The target is an N-acetyltransferase, or possibly a single domain of one. Its binding site is mostly helical, with a hydrophobic patch bordered by arginines.

Target sequence: MDLSKLEPVKTAQDVADQLDLEQARAYLRETNWHAFALLEDGTPIPSEIATARTAARATISRLAPAPIN

The binder is a 125-residue nanobody with this starting sequence: DVQLVESGGGLVQAGGSLRLSCAASGFPFSLDLIYWGRQAPGKGREWVSGIIGDEAETAYASSVKGRFTISRDNAKNTLYLQMNNLKPEDTALYYCAKPKSDYVTNPSTDEGAYWGQGTQVTVSS

A model of the two together, with the target as the first chain:
């Protein structure tokens, strides 16, 4: 493995942040079908899922890079 | 503030095509559910198509499946609706929308969703 071609070494905080970001995105992907059910037939998103999705979005907002234009 | 601005409507012959655009701002565009709805004269709001999430999962109302295609450009915060094989019954005010939160129970209401002003599509026979 040729480490001389790598960007600066990630810190332990960088690794933890990336894992948290990936987990938040994965949770949203697993639960997005609830949003379509709400549109299609009015089935409310279960409140515990809505709360967890809100937390996942907050994690992404805190940790994700600024949008690239 | 959430803003949604539609464009691209017009008058078209039956069998024709149009492409609608929705410029969006004020929310995480690539993560949230954003959808097209329409309202025909004298009728209620009807959902048409939606797109959600970083993998761009989509869904369509049965009346438009196979004829309409939703897409988006996350770099431009723009939602699109490609409408092919248009029929007179597709005549409506088309708007883009998003639910205000995951807690809403009635996303078809002003209390449940943010809405654009809409763009008129008129399909003549």
């Amino acid at each position: 493995m040729d480490l001389s071609k790598l960007e600066p070494v990630k810190t332990a905080q960088d690794v933890a942040d990336q894992l948290d970001l990936e987990q938040a995105r994965a949770y949203l992907r697993e639960t997005n079908w609830h949003a379509f059910a709400l549109l299609e037939d009015g089935t409310p998103i279960p409140s515990e899922i809505a709360t967890a999705r809100t937390a996942a979005r907050a994690t992404i907002s805190r940790l994700a890079p600024a949008p690239i234009n | 503030d959430v803003q949604l601005v539609e464009s691209g409507g017009g008058l078209v012959q039956a069998g024709g095509s149009l492409r609608l655009s929705c410029a969006a701002s004020g929310f995480p565009f690539s993560l949230d559910l954003i959808y097209w709805g329409r309202q025909a004269p004298g009728k209620g709001r009807e959902w048409v198509s939606g797109i959600i999430g970083d993998e761009a999962e989509t869904a369509y109302a049965s009346s438009v499946k196979g004829r309409f295609t939703i897409s988006r450009d996350n770099a431009k915060n723009t939602l699109y609706l490609q409408m092919n094989n248009l029929k007179p019954e597709d005549t409506a005010l088309y708007y883009c929308a998003k639910p205000k939160s995951d807690y809403v129970t009635n996303p078809s209401t002003d209390e449940g969703a943010y809405w654009g002003q809409g763009t008129q599509v008129t399909v003549s026979s």

Residues are numbered sequentially along each chain, without an antibody numbering scheme. All structures and binding outcomes here are computed, and none is measured.

At the start, binder Leu33, Tyr35, Trp47 and Ile52 cover the patch around target Phe36 and Leu39. Binder Asp54 and Glu55 pair with target Arg29, and binder Asp102 with target Arg53 and Arg57. Each mutant is made from the running best and compared with it.

The first mutant, L31V with I52L, is predicted to weaken binding greatly. Binder Leu31 in CDR1 originally rests on target Ile60, and Ile52 in CDR2 on target Asn32 and Phe36. Both replacements are hydrophobic, so shape may matter, but the mutant cannot be placed reliably on the target.

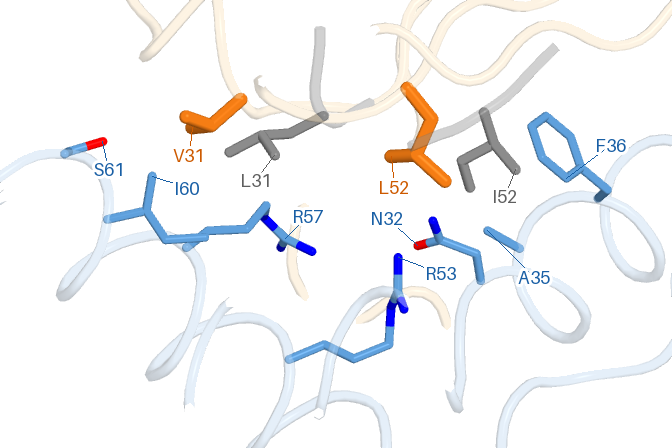
I52L and L31V are shown near target Asn32, Phe36 and Ile60, with old side chains gray, new ones orange and target residues blue. Dashes in these pictures mark polar contacts in a single prediction; the description keeps to bonds found in a majority of the models.

Combining A59N with D102Y weakens predicted binding. In CDR2, Asn59 keeps alanine's contact with target Phe36 and adds a hydrogen bond to Glu40. In CDR3, however, Tyr102 loses aspartate's packing and both salt bridges, while binder Tyr103 stops packing against target Thr51. These losses probably outweigh the new bond.

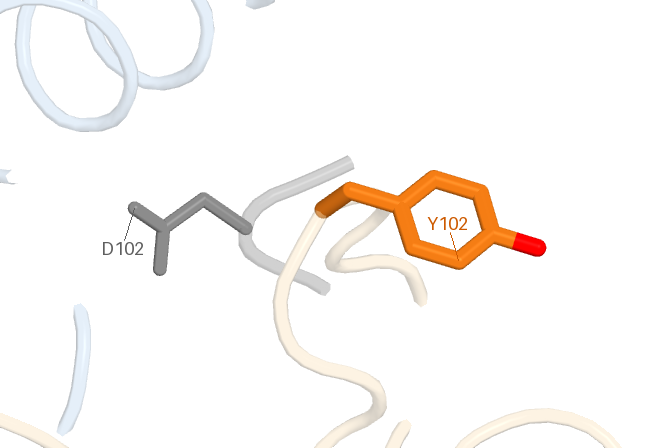
D102Y is shown with the old binder laid onto the new pose and no target residue close enough to draw.

G53E with T58I is predicted to weaken binding sharply. In CDR2, Gly53 only grazes target Asn32, and Thr58 grazes Phe36. The mutant's placement is uncertain; the loop may need glycine's small size or flexibility, though either substitution could be responsible.

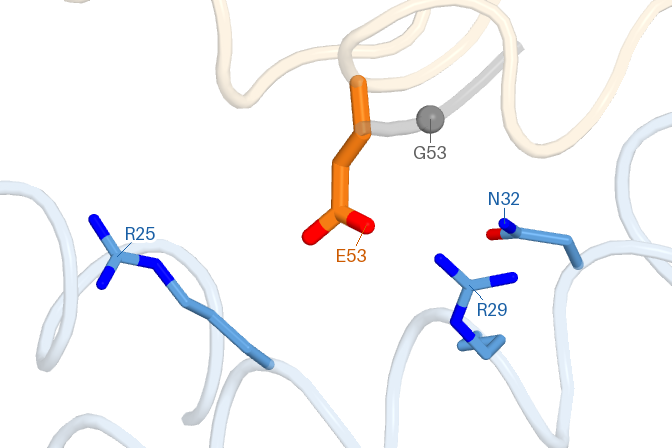
G53E is shown beside target Arg25, Arg29 and Asn32.

Much weaker binding is also expected from E57I with D102I, which yields no dependable model of the complex. Binder Glu57 normally lies against target Phe36. Isoleucine at 102 cannot form aspartate's salt bridges, a plausible part of the cost.

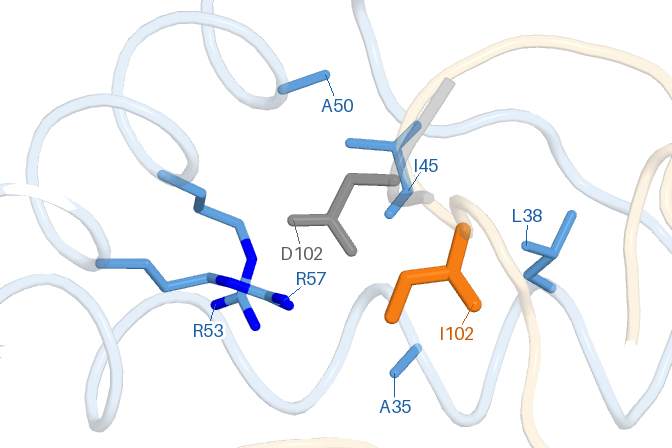
D102I is shown among target Ile45, Ala50, Arg53 and Arg57.

I52T with V104I is predicted to weaken binding. Threonine offers less hydrophobic surface where binder Ile52 meets target Phe36, whereas Val104 in CDR3 only brushes target Leu38. Position 52 is thus the likelier cause, although the new contacts cannot be established.

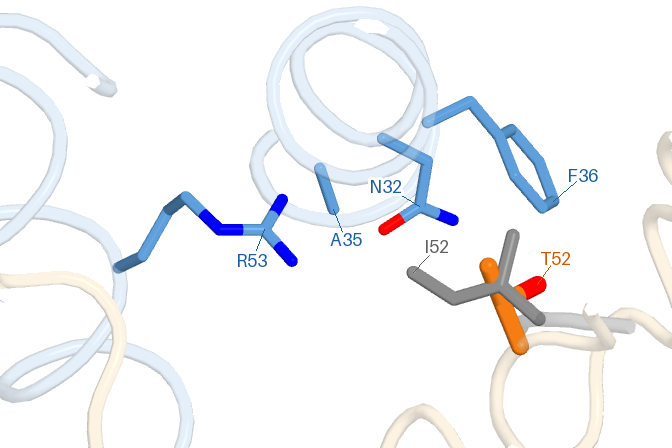
I52T is shown near target Asn32, Ala35 and Phe36.

With Y35M and G53Y, predicted binding weakens severely. The mutant removes the CDR1 ring that lies on target Leu39 and puts a bulky ring in place of the CDR2 glycine. Either could disturb the fit, and no trustworthy pose distinguishes them.

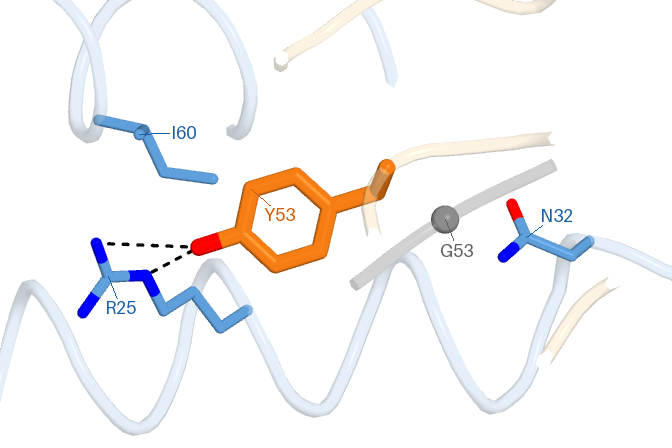
G53Y is shown with target Arg25, Asn32 and Ile60.

The mutant carrying I52F and D102Y is predicted to bind far more weakly. Its arrangement on the target is unresolved. Phenylalanine may crowd target Asn32 and Phe36, where isoleucine fitted, and tyrosine removes the charge facing target Arg53 and Arg57.

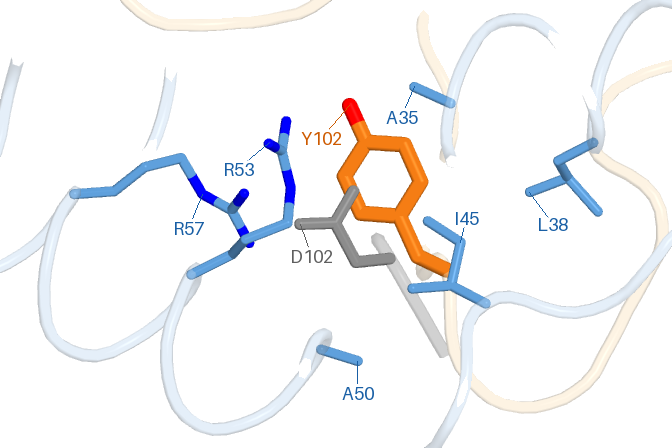
D102Y is shown with target Ile45, Ala50, Arg53 and Arg57.

D102E with P107V is predicted to strengthen binding, and this mutant becomes the running best. Binder Glu102 preserves both salt bridges and the packing against target Ile45, Ala50 and Arg53. Further along CDR3, Val107 contacts target Leu38, where proline met both Leu38 and Leu39, and binder Tyr103 gains contact with target Ser47. Replacing a rigid proline may let the loop settle differently, but this comparison cannot divide the credit.

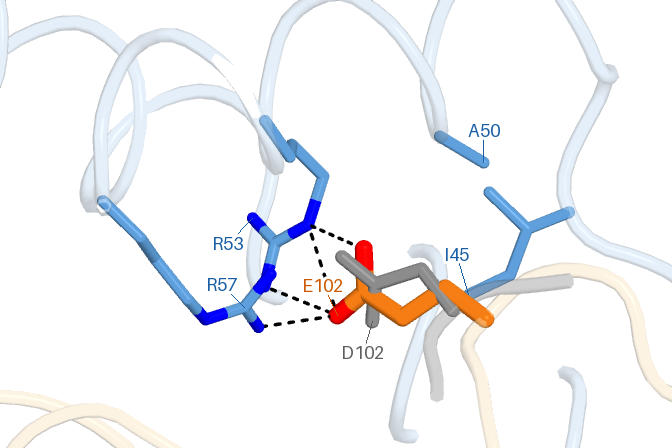
D102E is shown beside target Ile45, Ala50, Arg53 and Arg57.

Introducing I52S and E102Q greatly weakens predicted binding. The small Ser52 hardly reaches target Asn32 and Phe36, and neutral Gln102 offers a hydrogen bond to target Arg53 in place of the salt bridges. Binder Glu55 also loses target Arg29. New contacts between binder Leu31 and target Arg57 apparently fail to compensate.

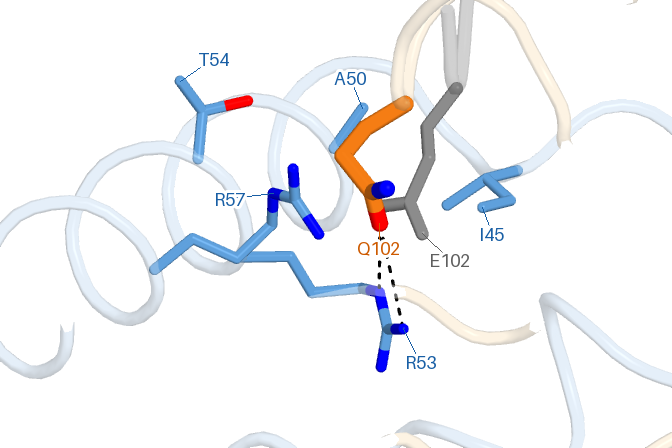
E102Q is shown near target Ala50, Arg53, Thr54 and Arg57.

For D54E with E102D, the prediction is stronger binding, and both substitutions are carried forward alongside Val107. Binder Asp54 shared target Arg29 with Glu55; the longer Glu54 instead packs against target Arg25 and forms a salt bridge with it. Giving each acid its own arginine may explain the gain. The restored Asp102 keeps its salt bridges, although binder Tyr103 loses target Ser47.

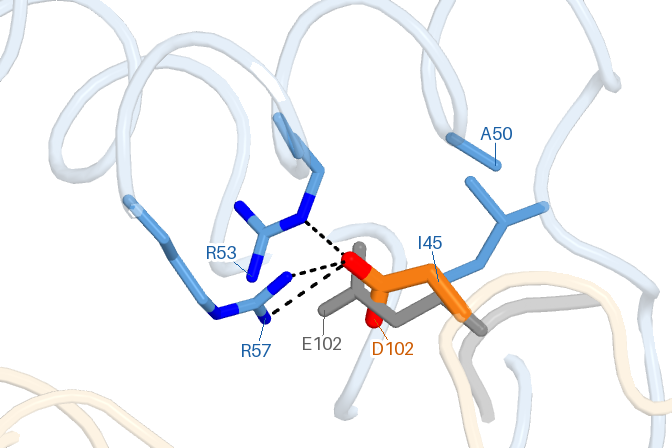
E102D is shown among target Ile45, Ala50, Arg53 and Arg57.

D32Y with E54D is predicted to weaken binding. In CDR1, Asp32 forms a salt bridge with target Arg57, whereas Tyr32 only packs against it. Binder Asp54 moves back from target Arg25 to Arg29. The lost charge pairs seem to matter more than the packing and backbone hydrogen bond that binder Leu31 gains with target Arg57.

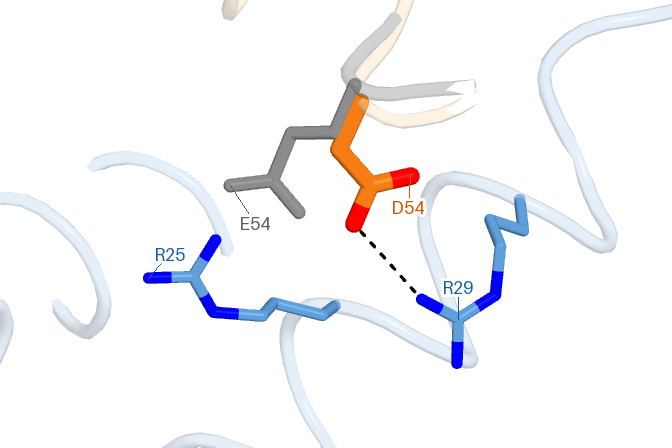
E54D is shown with target Arg25 and Arg29.

Together, Y35M and V104N weaken predicted binding by a wide margin. Binder Met35 still meets target Leu39, and Asn104, like valine, skims target Leu38. Elsewhere, binder Leu33 loses target Leu39 and binder Glu57 loses target Phe36. Both Y35M mutants fare poorly, which suggests, without isolating the effect, that tyrosine supports the surrounding packing.

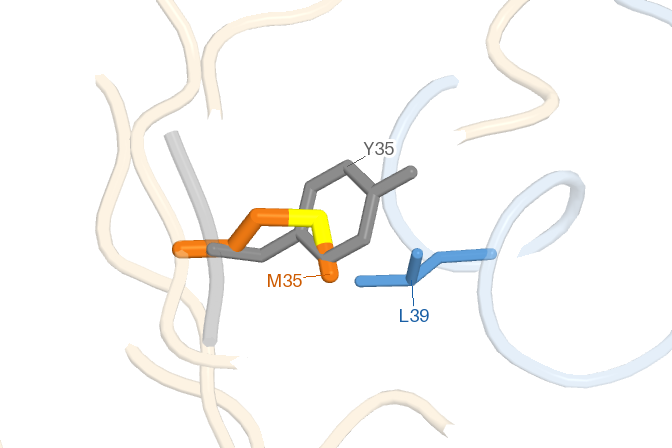
Y35M is shown next to target Leu39.

V104A with T109S leaves predicted binding about the same, so neither is kept. Binder position 104 remains in marginal contact with target Leu38, and position 109 in CDR3 has no stable partner before or after. Binder Tyr103 gains target Ser47 while binder Thr105 loses target Pro44, perhaps an even exchange.

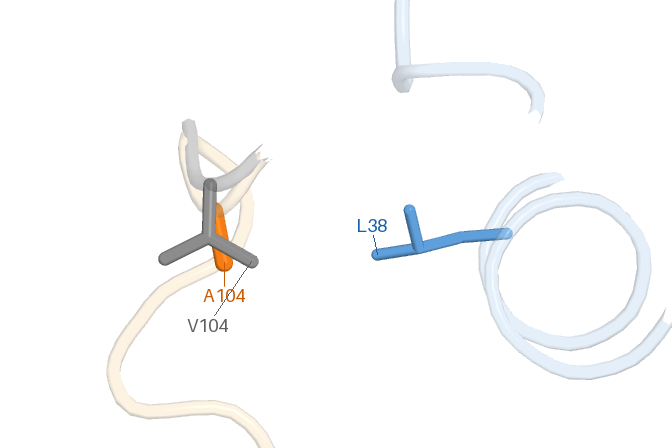
V104A is shown next to target Leu38.

L33R with G53A is expected to weaken binding drastically. Binder Leu33 sits against target Ala35, Phe36 and Leu39, a nonpolar setting that probably suits charged arginine poorly. The loss of Gly53 may contribute too, and the modelled complex is too uncertain to show new contacts.

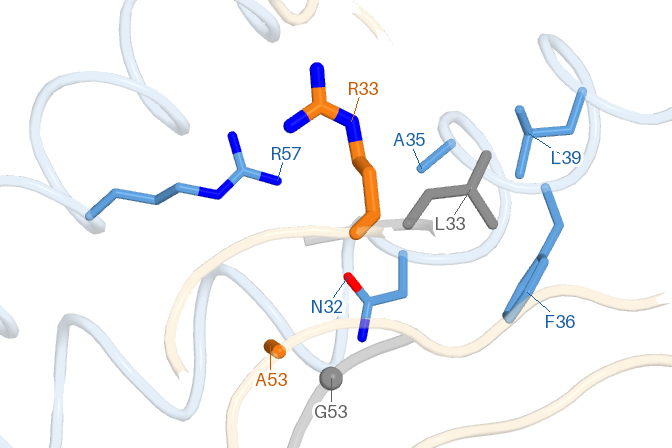
L33R and G53A are shown near target Asn32, Ala35, Phe36 and Leu39.

Pairing L31V with I52Y gives much weaker predicted binding and no reliable placement. Valine shortens the side chain that reaches target Ile60, while tyrosine may be too large for isoleucine's place against target Asn32 and Phe36.

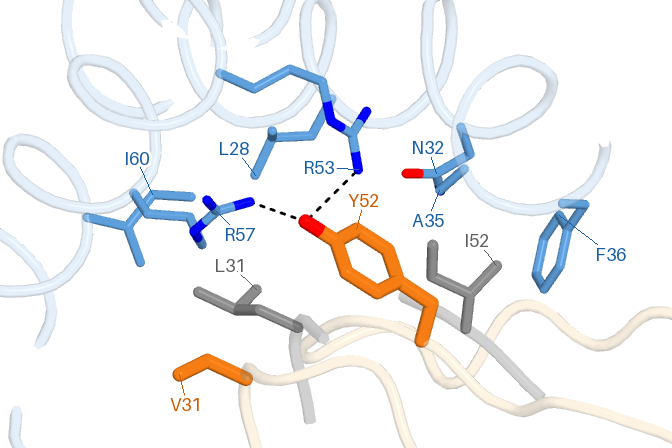
I52Y and L31V are shown with target Asn32, Phe36 and Ile60.

Predicted binding is essentially unchanged by D102E with T105V, and the running best stands. Either acid at binder position 102 bridges target Arg53 and Arg57, and Val105 rests on target Pro44 as the similarly shaped threonine does. Binder Tyr103 again gains target Ser47, so that contact does not guarantee an improvement.

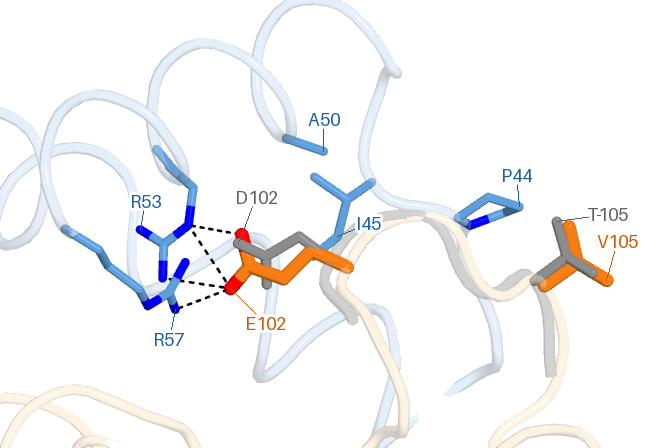
D102E and T105V are shown near target Pro44, Ile45, Arg53 and Arg57.

I52L with T58S is predicted to weaken binding. Binder Leu52 retains contact with target Asn32 and Phe36, and Ser58 grazes Phe36 as threonine does. The contacts do not explain the loss.

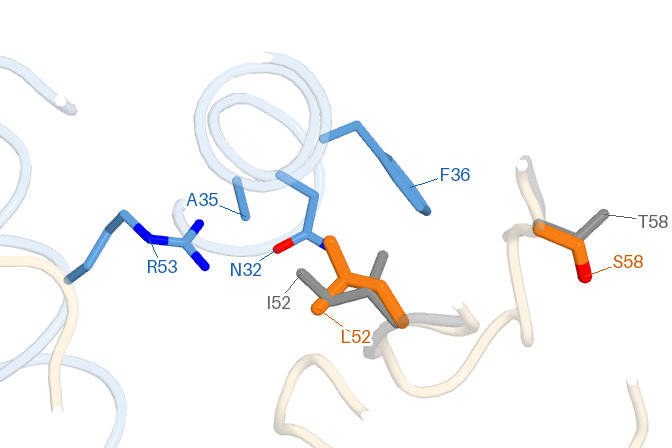
I52L and T58S are shown beside target Asn32, Ala35 and Phe36.

The best design overall differs from the start only by D54E and P107V, which together are predicted to strengthen binding greatly. Its interface is modelled with moderate confidence, and here binder Val107 touches both target Leu38 and Leu39.

Final sequence: DVQLVESGGGLVQAGGSLRLSCAASGFPFSLDLIYWGRQAPGKGREWVSGIIGEEAETAYASSVKGRFTISRDNAKNTLYLQMNNLKPEDTALYYCAKPKSDYVTNVSTDEGAYWGQGTQVTVSS

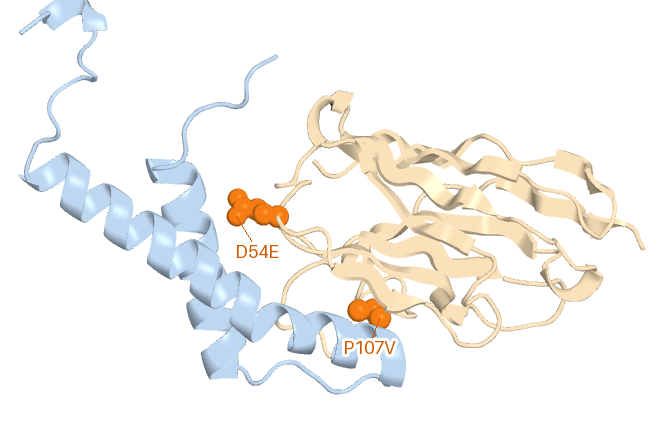
The whole final complex is shown with the target pale blue, the binder pale orange and the side chains changed by D54E and P107V as orange spheres.

Against this target, the predictions favor a closely fitted hydrophobic center bordered by acids. Binder Leu33, Tyr35, Trp47, Ile52 and Val107 cover the helix bearing target Phe36, Leu38 and Leu39. Binder Leu31 meets target Ile60, and binder Tyr103 packs against and hydrogen-bonds to target Thr51. The target's arginines call for negative partners on the binder: Glu54 for Arg25, Glu55 for Arg29, Asp32 for Arg57, and either aspartate or glutamate at 102 for Arg53 and Arg57.

Binder positions 104, 105 and 109 appear to tolerate mild changes. Because the substitutions come in pairs, individual costs remain inferences, but the predictions argue against neutralizing position 102, putting a charge at 33, shortening Leu31, or replacing Tyr35, Ile52 or Gly53.